The target is a cyclophilin TM1367-like domain-containing protein from unclassified Candidatus Omnitrophota.

Target sequence: MDVSFQFGSLAVKAKFNDSNVAQVIYSALPIHSKVNRWGDEIYFEIPEKLPLESGTLNVKIGDIGYWPEGACLCLFFGKTPASIDECPRPASEVTIVGTFTASLDTLRKVVSGIKVQVLKG

Starting nanobody, numbered sequentially rather than by an antibody scheme: EVQLVESGGGLVQAGGSLRLSCVASGIRFAISPLAWYRQPPGNERDWVATILGGYIEYADSVKGRFTVSRDNAKNTLYLQMNSLEPEDTATYYCWDRLRDIWGQGTLVTVSS

All structures and binding outcomes described here are computed predictions, not measurements.

The first variant is L34M+L98N. Binder L34, in CDR1, has no persistent contact with the target, while L98, in CDR3, rests against target N36. Compared with the starting design, predicted binding is stronger, and the variant becomes the incumbent. M34 likewise has no steady partner, but N98 hydrogen-bonds to target N36 and Y43, and binder R70 gains a salt bridge with target E69. An amide plausibly suits these polar groups better than leucine does, although the effects of the two edits cannot be separated.

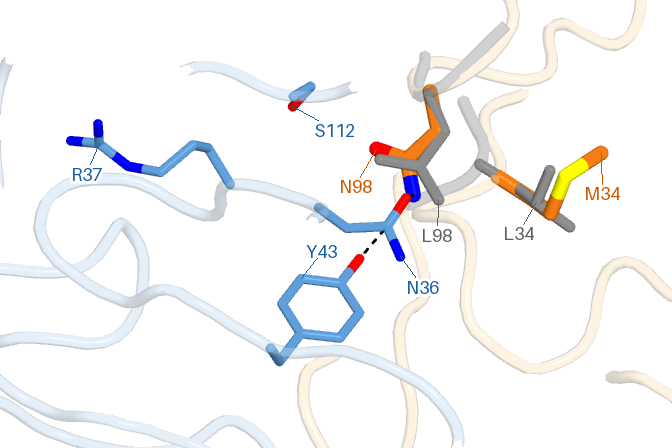
L34M+L98N with target N36, R37, Y43 and S112, showing old side chains in gray, new ones in orange and target residues in blue. Here and below, any dashes link polar atoms that lie close in one sampled model; the text goes by what most predictions agree on, which may be fewer bonds.

I31V shortens a CDR1 residue that hydrogen-bonds through its backbone to target Y43 and lies against Y43, E45, W67, G70 and C72. In silico, the edit should leave affinity about the same, so the incumbent stays. Valine keeps the hydrogen bond and the packing with E45, G70 and C72, suggesting that the extra reach to the two aromatic residues adds little.

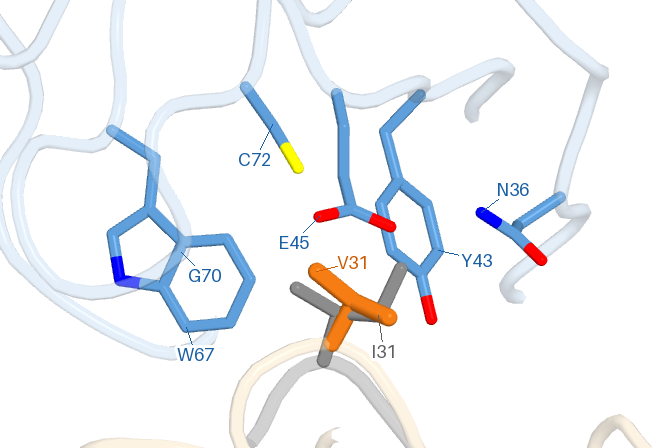
I31V with target N36, Y43, E45, W67, G70 and C72.

P33L replaces a CDR1 proline that only grazes target W38 and Y43. The edit is predicted to be affinity-reducing and is dropped. No reliable bound arrangement emerges, so new contacts cannot be assigned. Proline restricts backbone rotation and may help to hold the loop in shape.

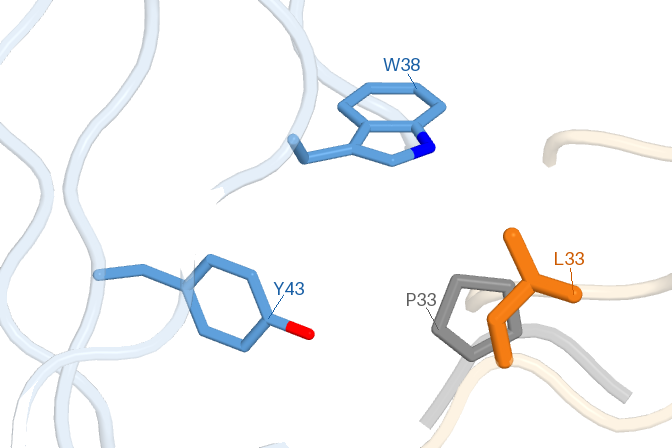
P33L with target W38 and Y43.

S32K puts a long, positively charged side chain in place of a CDR1 serine that lightly touches target Y43. The variant is predicted to bind far worse and is discarded. Its placement on the target is uncertain, but lysine may be hard to accommodate next to the closely packed binder I31.

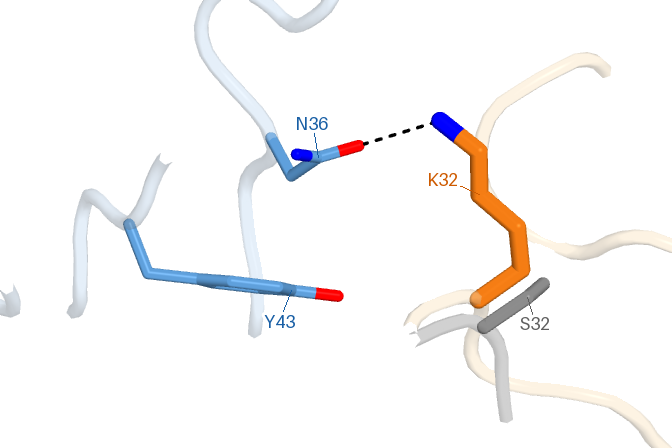
S32K with target N36 and Y43.

G53S adds a side chain to a CDR2 glycine in marginal contact with target W67, E69, A91 and S92. Against the incumbent, modelled binding is far weaker, and glycine stays. The complex cannot be modelled with confidence. The site may lack room for serine, or the turn may need backbone angles that favor glycine.

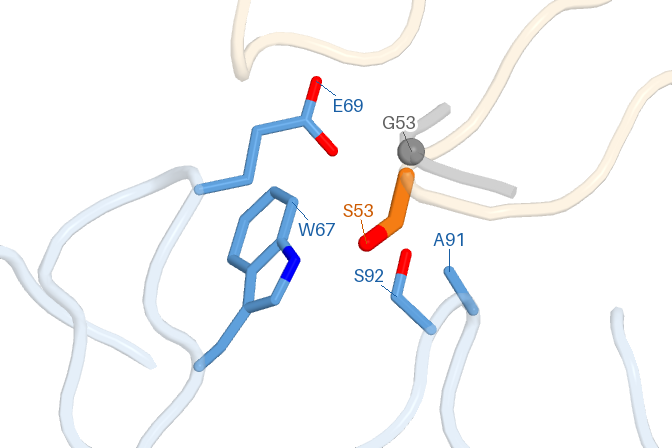
G53S, superimposed on the incumbent's pose, with target W67, E69, A91 and S92.

A30I enlarges a CDR1 alanine that just reaches target W67. In silico, it should raise affinity, and it joins L34M+L98N in the incumbent. I30 packs against target E69, probably covering the nonpolar stretch of the glutamate in a way that a methyl group cannot.

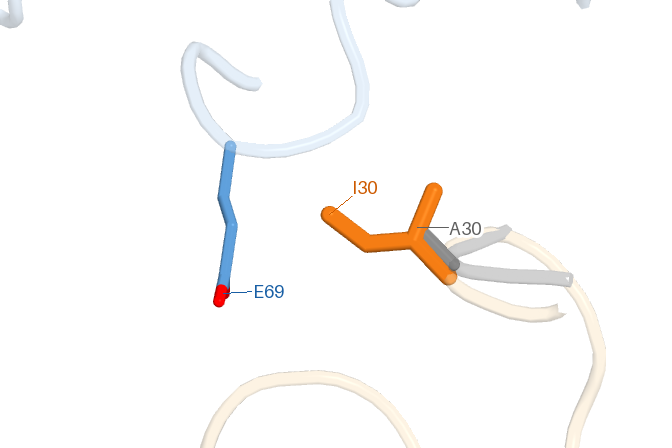
A30I with target E69.

G54R replaces a CDR2 glycine whose backbone hydrogen-bonds to target S92 and to the backbone of A91. The prediction marks the edit as affinity-reducing, and it is not kept. R54 engages target E69 through packing, a salt bridge and a backbone hydrogen bond, and binder P33, L52 and N98 also gain contacts. However, the glycine's bonds disappear, and binder Y55 loses its packing against target P81 and its backbone bond to A91. The loosened hold on these target loops appears to outweigh the gains.

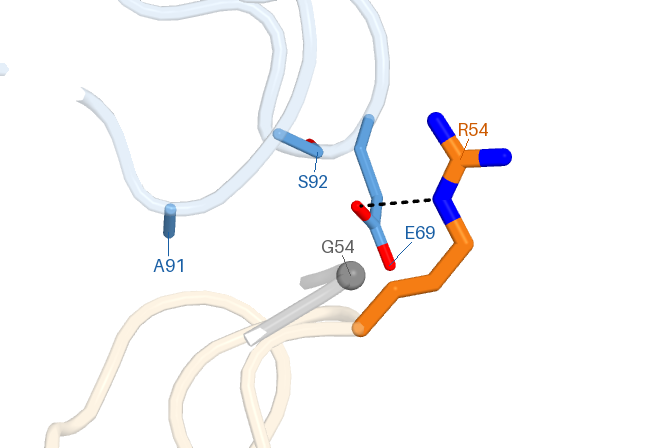
G54R with target E69, A91 and S92.

F29L changes a CDR1 phenylalanine that has no lasting target contact. The variant is predicted to bind better, making F29L+A30I+L34M+L98N the incumbent. L29 has no steady partner either, but its neighbors gain some: binder R28 hydrogen-bonds to the backbone of target G70, I30 meets target W67, and P33 settles against target W38. Meanwhile, hydrogen bonds from binder G54, R97 and N98 to target A91, R37 and N36, respectively, are lost. The benefit is presumably indirect, with the smaller side chain letting CDR1 sit more snugly.

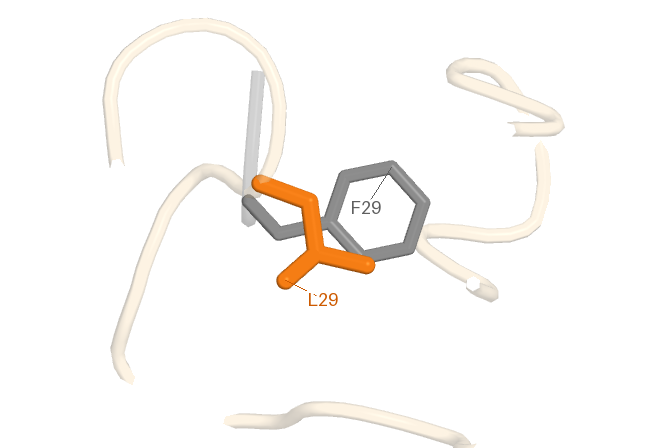
F29L, with no target residue near enough to be drawn.

I31V+P33V alters two CDR1 positions. I31 makes its backbone bond to target Y43 and contacts E45, W67, G70 and C72, while P33 lies against target W38. Relative to the incumbent, computed binding is far weaker, and the pair is rejected. There is no dependable pose to inspect, but the earlier tolerance of I31V casts suspicion on the loss of proline.

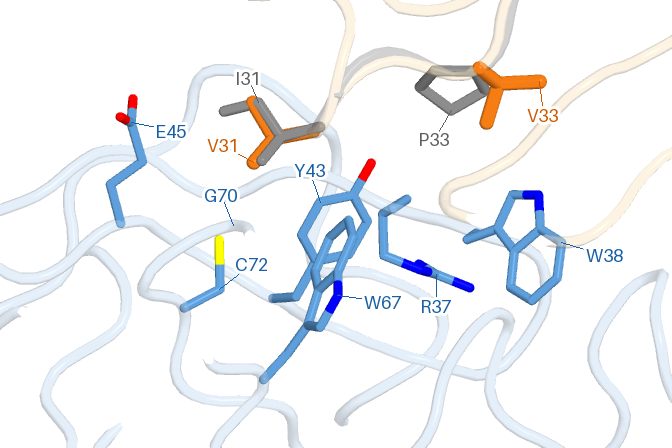
I31V+P33V, superimposed on the incumbent's pose, with target residues including W38, Y43, E45 and W67.

P33V alone changes the proline resting on target W38 and leaves I31 in place. In silico, it should lower affinity sharply, so the incumbent stands. Valine only brushes W38 and Y43, binder I31 loses target C72, and binder N98 loses its hydrogen bonds to target S112 and the R37 backbone. This edit is thus enough to cause a large loss, and the spread of its effects supports a structural role for proline.

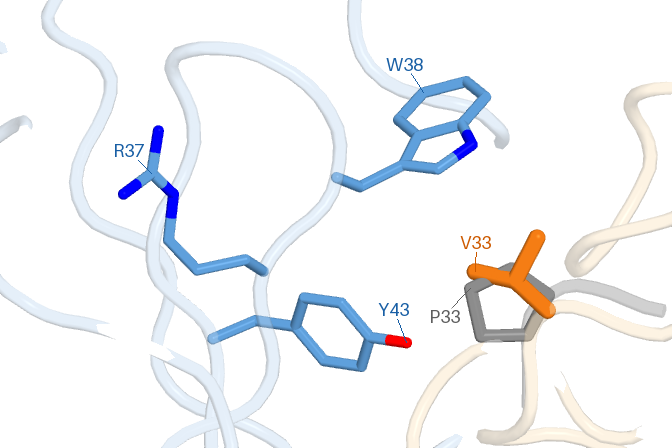
P33V with target R37, W38 and Y43.

R97M removes the charge from a CDR3 residue with no stable target contact in the incumbent. The edit is predicted to be affinity-neutral and is not adopted. Methionine makes no stable contact either, so this side chain probably contributes little to the interface.

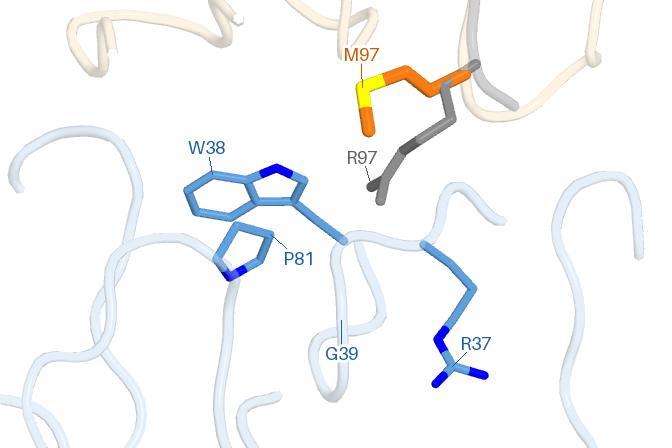
R97M with target R37, W38, G39 and P81.

G54R is next applied to the incumbent containing L29, where the glycine retains only its backbone bond to target S92. The variant is expected to bind about as well, and the incumbent is unchanged. R54 again packs and forms a salt bridge with target E69, and binder L52 gains target W67. In exchange, binder R28, I30 and I31 lose contacts with target G70, W67 and C72, respectively. Gains in CDR2 seem to cancel losses in CDR1, and the milder result may reflect Y55 keeping its contacts this time.

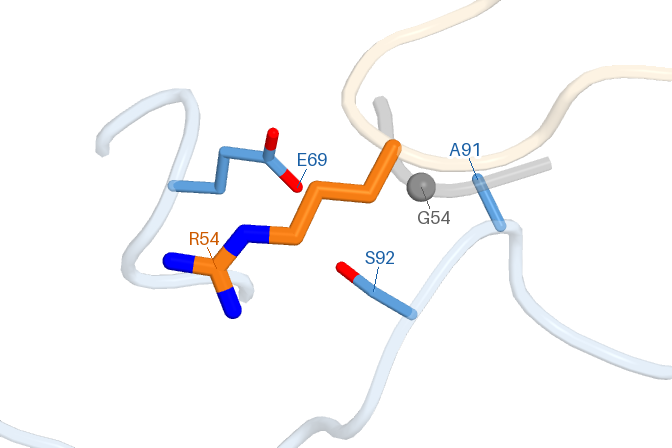
G54R in the L29 background, with target E69, A91 and S92.

S32K is also made in this background, where the serine has no consistent target contact. Against the incumbent, predicted binding is far weaker, and serine is retained. K32 hydrogen-bonds to target N36, while binder I31 loses target C72. Lysine may displace the loop, though these small contact changes do not explain the size of the loss.

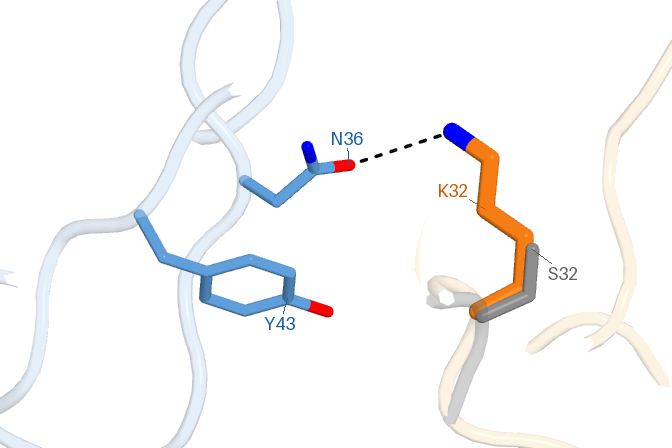
S32K in the L29 background, with target N36 and Y43.

I31V+S32K changes that serine together with the isoleucine that bonds to target Y43 and sits among E45, W67, G70 and C72. In silico, the pair should lower affinity, and neither edit is carried forward. V31 keeps the backbone bond and its contacts with E45 and G70, but loses W67 and C72. K32 again bonds to target N36, binder L52 gains target Y43, and binder R70 forms a salt bridge with target E69. The penalty is smaller than for S32K alone, perhaps because valine leaves the loop more room to adjust.

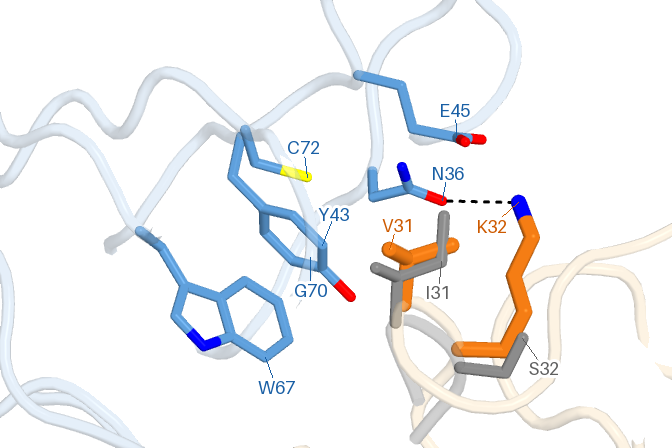
I31V+S32K with target N36, Y43, E45, W67, G70 and C72.

L52P replaces a CDR2 leucine nestled against target W38 and A91. The variant is predicted to bind far worse and is set aside. No trustworthy bound structure results. Proline lacks both leucine's reach and a backbone NH, so it may remove hydrophobic packing and distort CDR2 at once.

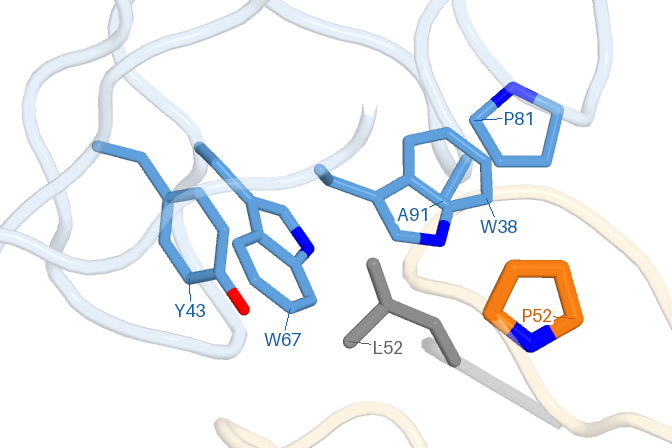
L52P, superimposed on the incumbent's pose, with target W38, Y43, W67, P81 and A91.

P33V+G54R changes the proline that contacts target W38 and the glycine that bonds to target S92. Its modelled binding is worse, and the incumbent remains. V33 packs against W38, and R54 keeps the S92 bond while adding packing and a salt bridge with target E69. Binder L52 gains target Y43, binder Y55 loses its backbone bond to target A91, and binder N98 trades target R37 and S112 for N36 and Y43. Arginine may partly offset the large cost of P33V, but the pair still falls short.

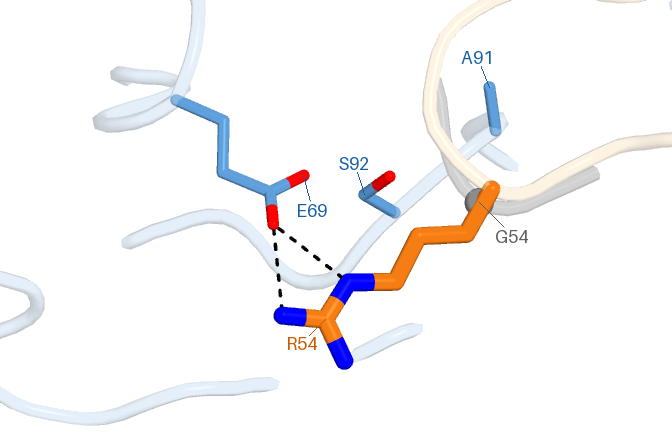
G54R within the P33V+G54R variant, with target E69, A91 and S92.

The best design overall is F29L+A30I+L34M+L98N. It is predicted to bind far better than the starting nanobody, with moderate confidence in the modelled interface.

Final sequence: EVQLVESGGGLVQAGGSLRLSCVASGIRLIISPMAWYRQPPGNERDWVATILGGYIEYADSVKGRFTVSRDNAKNTLYLQMNSLEPEDTATYYCWDRNRDIWGQGTLVTVSS

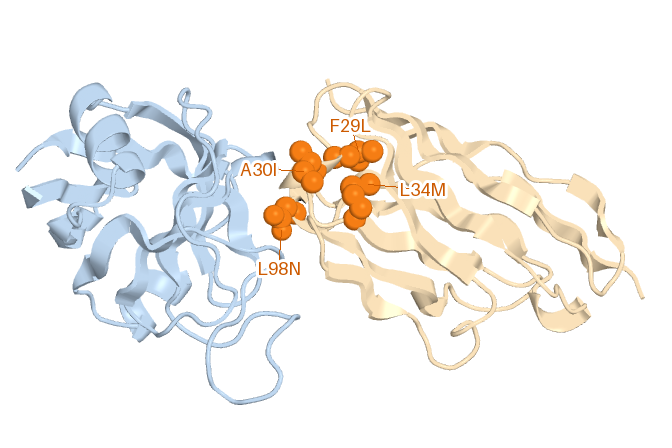
The final complex, with the target in pale blue, the binder in pale orange and the side chains changed by F29L+A30I+L34M+L98N as orange spheres.

For this target, the predictions favor branched hydrophobic side chains at binder positions 30 and 31, covering target E45, W67, E69, G70 and C72, with a backbone bond from position 31 to target Y43. Binder P33, L52 and the aromatic Y55 gather around target W38, and Y55 extends to target P81, A82 and A91. Polar residues complete the interface: binder R28 pairs with target E45, framework N72 bonds to target E69, and binder N98 bonds to target R37 and S112. Leucine is preferred to phenylalanine at position 29, apparently for its effect on the loop, while M34 and N98 are supported only as a pair.

The predictions also favor keeping binder S32 and G53 small and P33 rigid, however slight their contacts look. They argue against lysine at 32, leucine or valine at 33, proline at 52 and serine at 53. Arginine at 54 offers no predicted advantage over glycine, since its salt bridge to target E69 comes with lost contacts elsewhere.